The target is a bacterial N-acetyltransferase domain-containing protein.

Target sequence: MRRRRFDGFAKAYKREVLNMYAFDLRNKMGVIAPGMAVNVSAHEKPVEARILHKSTAEERVARGEKIFVAYYQKNPIAYLFASTGDCWIGEIEDWLVIDPDEIYLYDAFTSPEYRGRGIYPLLINRAAGYFRNRSYRYTMIFATGSNTESIRGIEKCGFKCYEIVHYRNFLGWKSWHFIVGERHVGSRLSNEN

Starting minibinder: MEDLIIIHFFIDVISKGGKPSKEKQQEILRDLRKLRKDLVKYVFEKKEDGESLQVEITFKVLF

Structure prediction before any mutation:
């Protein structure tokens, strides 16, 4: 079993900035066309794929989560998960609370040799389309403020930033500062200097 | 250029006398997350036409 956290002084201070994005599923969805023939399938049951740990897939599906897998020539090359329930966000050491009409996309992975080819935005777009057809209102995803590639992929799908979170943990003293705008109108947000 | 109204909520959580259990800590944080969503929703539901609103929420937590 892998431990995710160490209790050393080297980890006594943490600072993170997250950008939270949403797509209003009542809006028109764009088309994402990657530079290669990729098939995306939605899985409501645990899927076997070499890039995906079996116990992770089983555990998350048991919670009602869906798995989106991208295939190239029948080989699984990327995935992401979709949750209808509250989800832990380790970067800010906090839970994302999910309303009944919301979907949270997370834990995207693309095999290294297939990165930079539009597969990540394709997965996001296909997942959003899946839930659009199932009476959901919002699909949500986050990226750290420094992750320009993830941000670019998210924005390519037409997602809008509705919230910025500044997180600090200093020797167990935790603070969260949320800057929140209107989700469905693409509200402007002020950043700290 | 629009006028901007910023409504900022500050919430301090302080434990005195002892550190609560990890289960209790997570319960409190979950409740704060729900409160945050409700405050945001309440403020934006009261928005009038032509207003530009931003909500800020700061939680400071020492268990």
């Amino acid at each position: 079993m892998r431990r995710r956290r160490f209790d050393g002084f080297a980890k006594a201070y943490k600072r993170e900035v997250l950008n939270m994005y949403a797509f209003d599923l009542r809006n028109k969805m764009g088309v994402i066309a990657p530079g290669m023939a990729v098939n995306v399938s939605a899985h409501e049951k645990p899927v076997e794929a070499r890039i995906l740990h079996k116990s992770t897939a089983e555990e998350r599906v048991a919670r009602g989560e869906k798995i989106f897998v991208a295939y190239y020539q029948k080989n699984p090359i990327a995935y992401l998960f979709a949750s209808t329930g509250d989800c832990w966000i380790g970067e800010i050491e906090d839970w994302l609370v999910i309303d009944p009409d919301e979907i949270y996309l997370y834990d995207a992975f693309t095999s290294p040799e297939y990165r930079g080819r539009g597969i990540y935005p394709l997965l996001i777009n296909r997942a959003a389309g899946y839930f659009r057809n199932r009476s959901y209102r919002y699909t949500m995803i986050f990226a750290t403020g420094s992750n320009t590639e993830s941000i670019r992929g998210i924005e390519k799908c037409g997602f809008k930033c509705y919230e910025i979170v500044h997180y600090r943990n200093f020797l167990g003293w935790k603070s969260w500062h949320f800057i929140v705008g209107e989700r469905h109108v693409g509200s402007r947000l002020s950043n700290e200097n | 250029m629009e006028d901007l109204i910023i409504i900022h909520f500050f919430i301090d959580v302080i434990s005195k006398g002892g550190k609560p259990s990890k289960e209790k800590q997570q319960e409190i944080l979950r409740d704060l997350r729900k409160l945050r969503k409700d405050l945001v929703k309440y403020v934006f539901e009261k928005k009038e036409d032509g207003e530009s609103l931003q909500v800020e929420i700061t939680f400071k937590v020492l268990f």

Every structure and outcome here is a computer prediction, with no lab measurement behind it.

## Mutant 1: Q54E, I57T, K60R

On the binder's second strand, Q54 rests on target I179, I57 packs against and shares a backbone hydrogen bond with target F178, and K60 grazes the target. Carrying Q54E, I57T and K60R, the binder is predicted to be weaker than its parent, the starting design.

The pose shifts: T57 pairs with target V180, while E54 and R60 reach target R183 and H177. Smaller, polar threonine may let the strand slip.

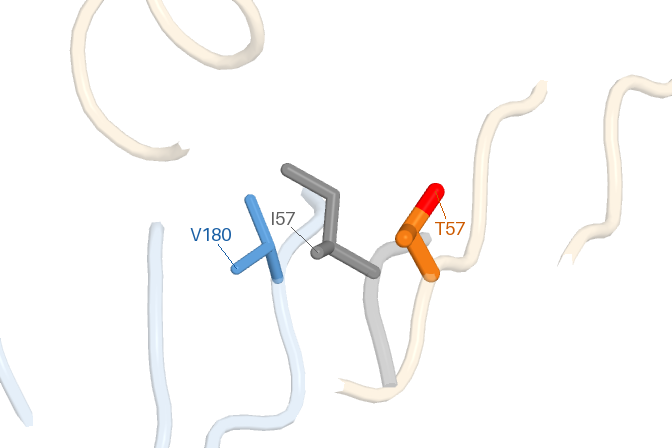
I57T by target V180, parent overlaid on the new pose, with the old side chain gray, the new orange and the target blue. Throughout, dashed lines are the polar contacts of just the one model drawn; only those that persist from model to model count as bonds in the text.

## Mutant 2: E56Q, I57M, V61D

Flanking I57, binder E56 hydrogen-bonds to target H177, and V61 lies against target W176. The predicted effect of E56Q, I57M and V61D on binding is a large reduction.

No reliable complex emerges. A charge beside the tryptophan is one plausible cause.

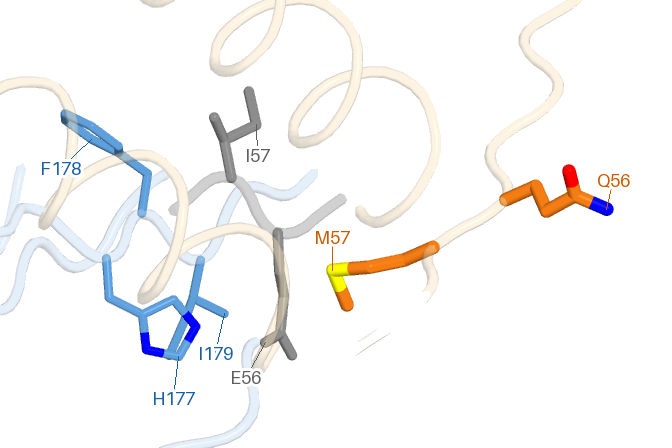
E56Q and I57M on the parent's pose, with target H177, F178 and I179.

## Mutant 3: K34M, T58I, V61I

Binder K34 brushes target V97, T58 skims target W176 and H177, and V61 meets that same tryptophan. In the prediction, K34M, T58I and V61I seem highly unfavorable to binding.

The binder's placement becomes uncertain, and the old contacts don't explain why.

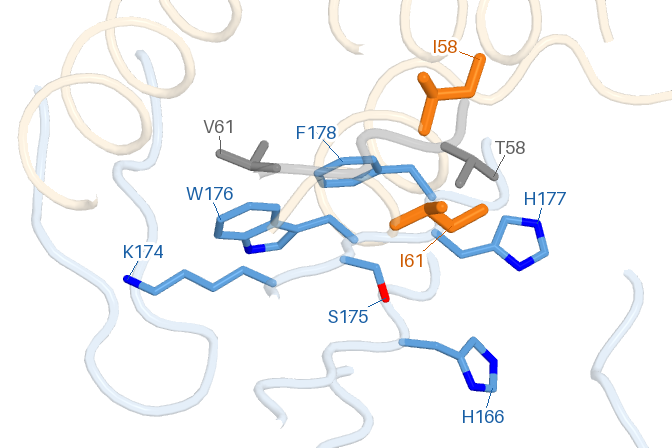
V61I and T58I on the parent's pose, along target K174 to F178.

## Mutant 4: R36M, K37Q, T58F

From the binder's helix, R36 and K37 form salt bridges with target E163 and D99; T58 makes little contact. Carrying R36M, K37Q and T58F, the binder is expected to be far weaker.

It finds no dependable pose, possibly because both positive charges facing these acids are gone.

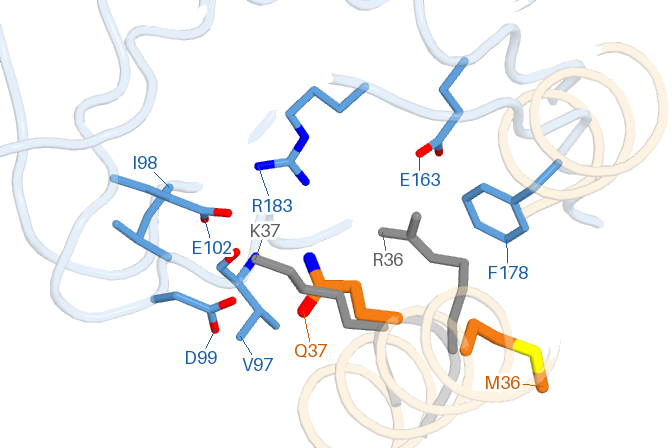
K37Q and R36M on the parent's pose, near target D99, E163 and F178.

## Mutant 5: K22E, V61L

Binder K22, on the helix, has no lasting contact, while V61 touches target W176 and pairs with the target's K174 backbone. The computed effect of K22E and V61L on binding is an improvement, and this mutant becomes the parent.

The pose shifts, with L61 keeping both contacts and E22 still unengaged. Leucine may fit the tryptophan better, though neither replacement is tested alone.

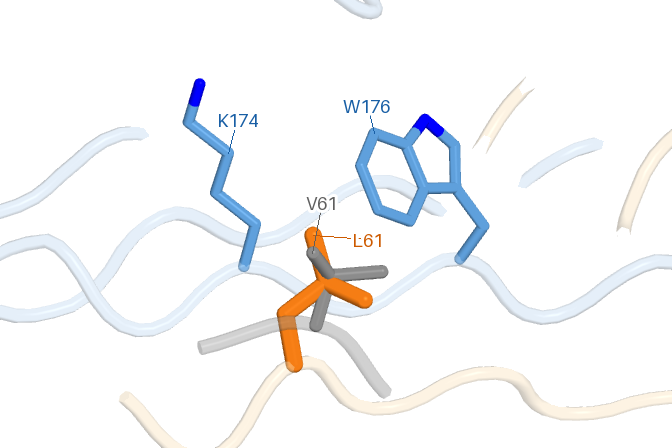
V61L beside target K174 and W176.

## Mutant 6: R30Y, R33E, F63Q

Binder R30 has no steady partner, R33 forms a salt bridge with target D94, and F63 grazes target W173. It seems that R30Y, R33E and F63Q favor predicted binding, so all three carry forward.

Y30 hydrogen-bonds to target D86 and covers target W95 and V97. Q63 settles on target W173, and binder E22 and Q25 engage target K174. These gains apparently outweigh placing E33 near the like-charged target D94.

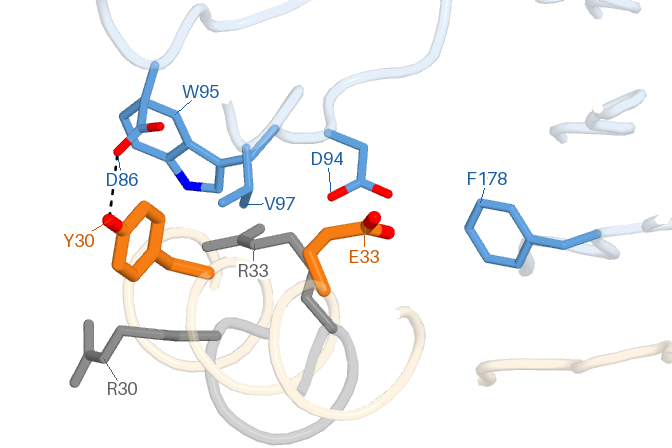
R33E and R30Y with target D86, D94, W95 and V97.

## Mutant 7: L29F, R36Y, S52A

Binder L29 sits against target W176, R36 pairs with target E163, and S52 skims target E182. Carrying L29F, R36Y and S52A, the binder is modelled as much weaker.

The pose is unresolved. Either the missing salt bridge or crowding by two new rings could be responsible.

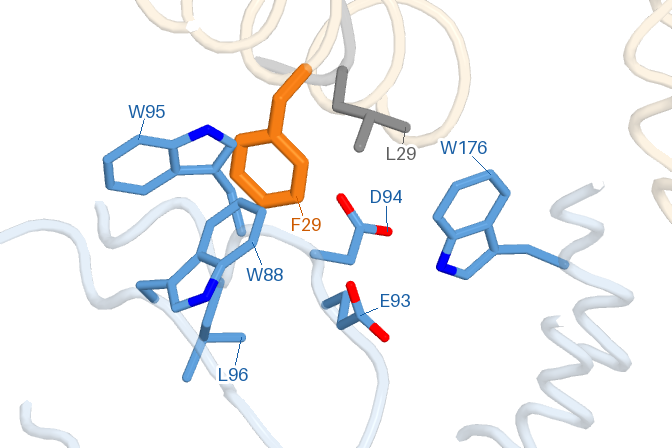
L29F on the parent's pose, among target W88, W95 and W176.

## Mutant 8: E22Q, Q25D, L53N

Binder E22 and Q25 both hold target K174, and L53's backbone hydrogen-bonds to target E182. The predicted effect of E22Q, Q25D and L53N on binding is a steep reduction.

Q22 and D25 let go, and N53 hardly reaches the target. New contacts elsewhere apparently cannot cover losses at both ends of the interface.

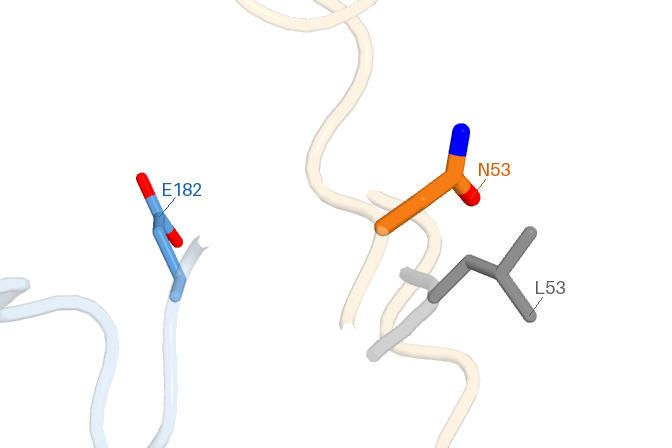
L53N near target E182.

## Mutant 9: H8K, Q26I, F59H

Binder H8 touches target H177, Q26 touches target W88, and F59 spans target W176 and F178. Placed in the parent, H8K, Q26I and F59H seem unfavorable to modelled binding.

K8 disengages, and H59 keeps its backbone bond but stops packing against target W176. Those losses may outweigh I26's added contact with target W95.

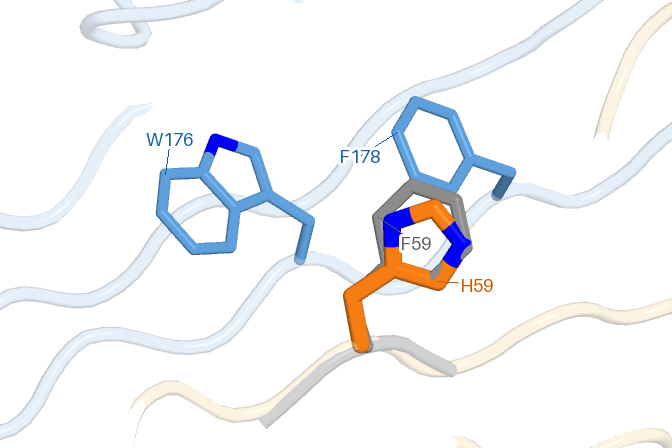
F59H with target W176 and F178.

## Mutant 10: K19P, L53V, I57R

Binder K19, in a loop, brushes target G172, while L53 and I57 meet target E182 and F178. Carrying K19P, L53V and I57R, the binder is predicted to be far weaker.

No trustworthy pose results. Arginine probably suits the nonpolar site poorly, and proline could distort the loop.

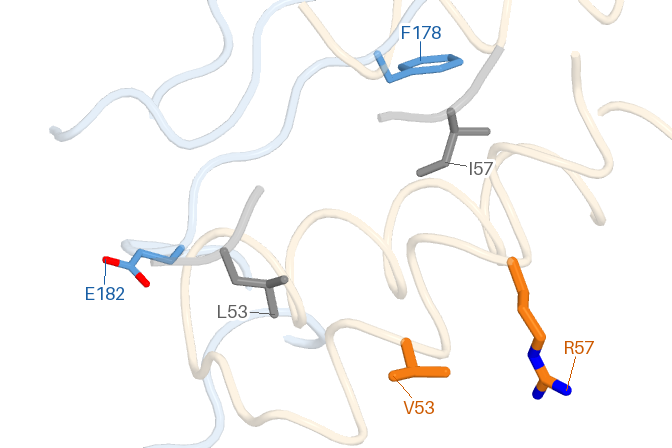
I57R and L53V on the parent's pose, by target F178 and E182.

## Mutant 11: E33Q, I57T, Q63F

Binder E33 lies by target D94 and W95, I57 by target F178, and Q63 by target W173. The computed effect of E33Q, I57T and Q63F on binding is a large reduction.

Q33 hydrogen-bonds to the target backbone, but T57 again pairs with target V180, and F63 now pairs with target K174. This suggests the strand slides by two residues, as in mutant 1.

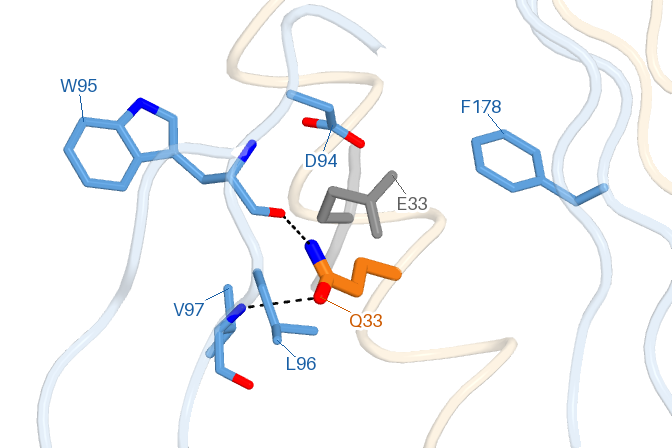
E33Q near target D94, W95 and V97.

## Mutant 12: R36W, F44N

Binder R36 contacts target E163 and F178, and F44 covers target G181, E182 and H184. It seems that R36W and F44N are very unfavorable to predicted binding.

The binder has no clear placement, plausibly because it gives up both a salt bridge and a packing ring.

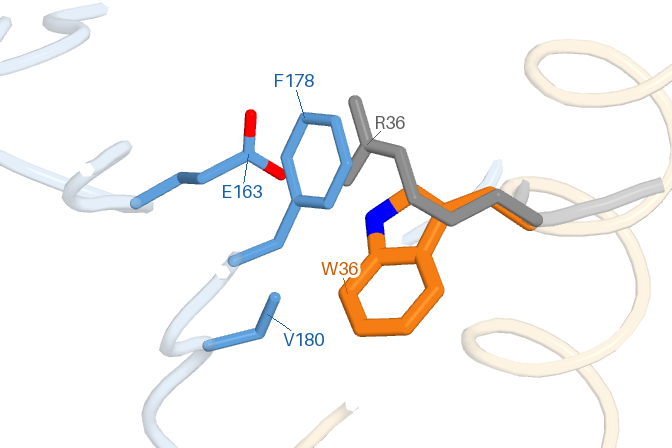
R36W on the parent's pose, with target E163, F178 and V180.

## Mutant 13: D38K, K41R, Q54E

Binder D38 grazes target R188, K41 leans on it, and Q54 rests on target I179. Carrying D38K, K41R and Q54E, the binder is expected to be weaker.

R41 gains salt bridges with target D99, D101 and E102 but approaches target R137, while E54 sits near target E182. Repulsion between like charges may outweigh the gain.

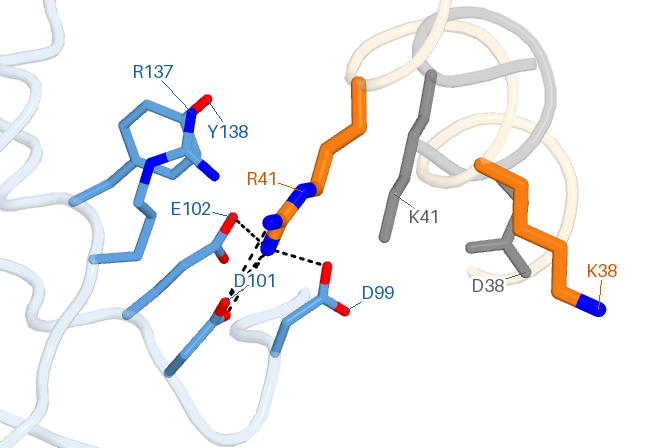
K41R and D38K, parent overlaid on the new pose, with target D99, D101, E102 and R137.

## Mutant 14: L29I, K37E, F44H

Binder L29 touches target W176, K37 bridges target D99 and E102, and F44 covers the target's G181 loop. The modelled effect of L29I, K37E and F44H on binding is a sharp reduction.

No convincing complex forms. Reversing a charge beside two acids is the likeliest cause.

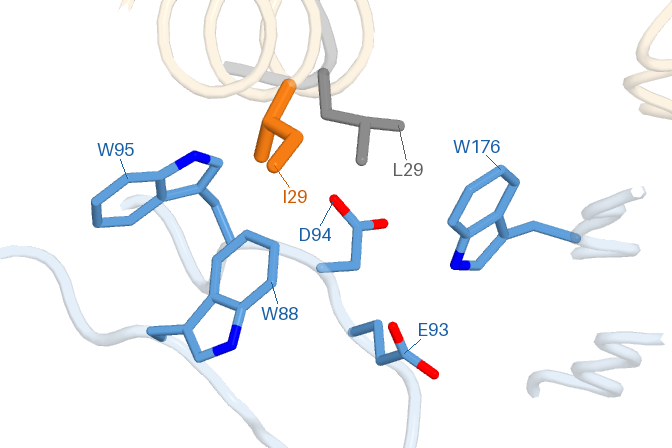
L29I on the parent's pose, near target W88, W95 and W176.

## Mutant 15: Q26Y, E45L

Binder Q26 contacts target W88 and W95, while E45 has no regular partner. In the prediction, Q26Y and E45L seem strongly unfavorable to binding.

The pose is uncertain. Tyrosine may be too bulky beside the two tryptophans.

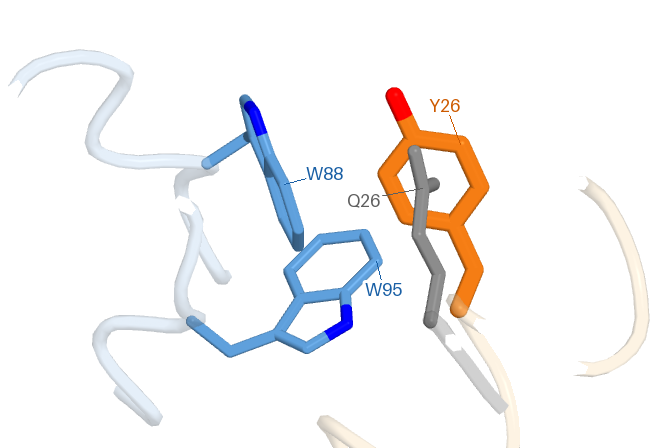
Q26Y on the parent's pose, with target W88 and W95.

## Mutant 16: L29Q, E51Y

Binder L29 lies on target W176, and E51, in a loop, skims target E182. Carrying L29Q and E51Y, the binder is predicted to be about as strong as the parent, which stays.

Q29 keeps the tryptophan contact and adds hydrogen bonds to target E93 and D94. Contacts lost by binder Q25 and Q63 may offset them.

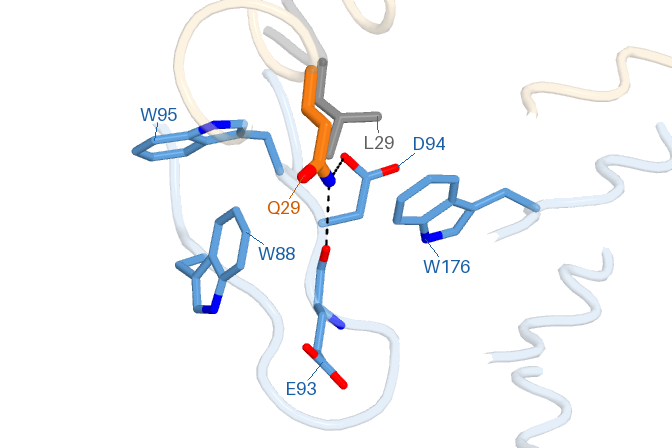
L29Q with target E93, D94 and W176.

## Mutant 17: R36L, E51D

Binder R36 pairs with target E163 and lies along target F178, whereas E51 is peripheral. The predicted effect of R36L and E51D on binding is a large reduction.

As with every mutant replacing R36, no reliable pose remains, suggesting that nonpolar bulk cannot substitute for its charge.

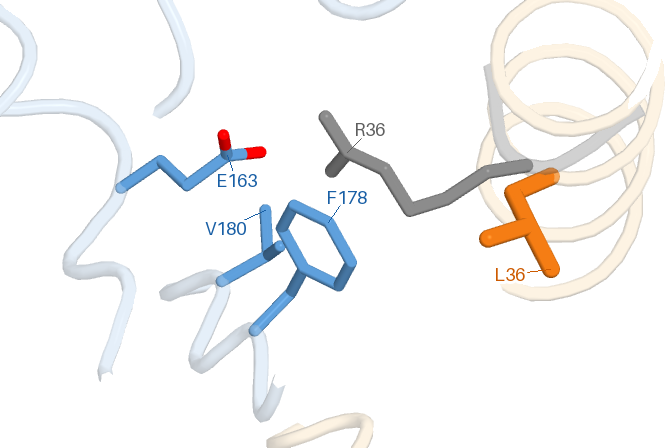
R36L on the parent's pose, near target E163, F178 and V180.

## Mutant 18: K41R, F44Y, Q63F

Binder K41 touches target R188, F44 covers the target's G181 loop, and Q63 meets target W173. It seems that K41R, F44Y and Q63F favor computed binding, and they are kept.

Y44 retains packing on the loop and hydrogen-bonds to the backbone of target V180. With R41 and F63 making little contact, the new hydroxyl is a plausible, though unproven, explanation.

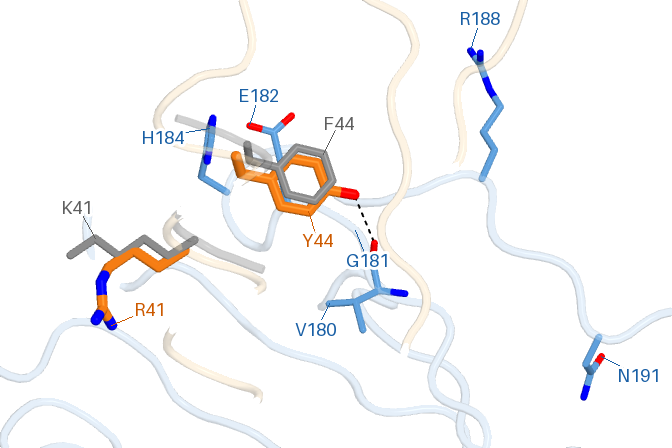
F44Y and K41R with target V180, G181, E182 and R188.

## What the target wants

Mutant 18 is the best design, predicted to bind far better than the start. It carries K22E, R30Y, R33E, K41R, F44Y and V61L, with position 63 back to phenylalanine.

Final sequence: MEDLIIIHFFIDVISKGGKPSEEKQQEILYDLEKLRKDLVRYVYEKKEDGESLQVEITFKLLF

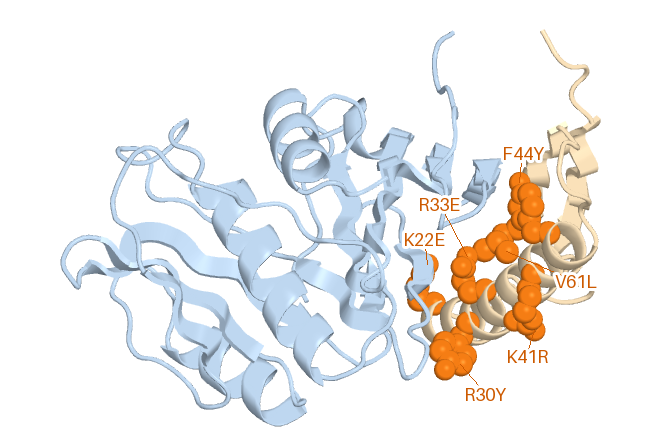
The final complex, target pale blue and binder pale orange, with side chains changed from the start as orange spheres.

The predictions favor a binder strand whose positions 55, 57, 59 and 61 pair with the backbone of target V180, F178, W176 and K174. Nonpolar I57, F59 and L61 cover the target's aromatic rings.

On the binder's helix, they favor positive R36 and K37 facing target E163, D99 and E102, with E22 and Q25 holding target K174. Tyrosines at binder positions 30 and 44 combine packing with hydrogen bonds.

Because replacements always come in groups, individual preferences are inferences. Still, the predictions argue against removing the binder's charges at 36 and 37, or placing polar residues at 57 and 59, acids at 54 and 61, or bulky rings at 26 and 29.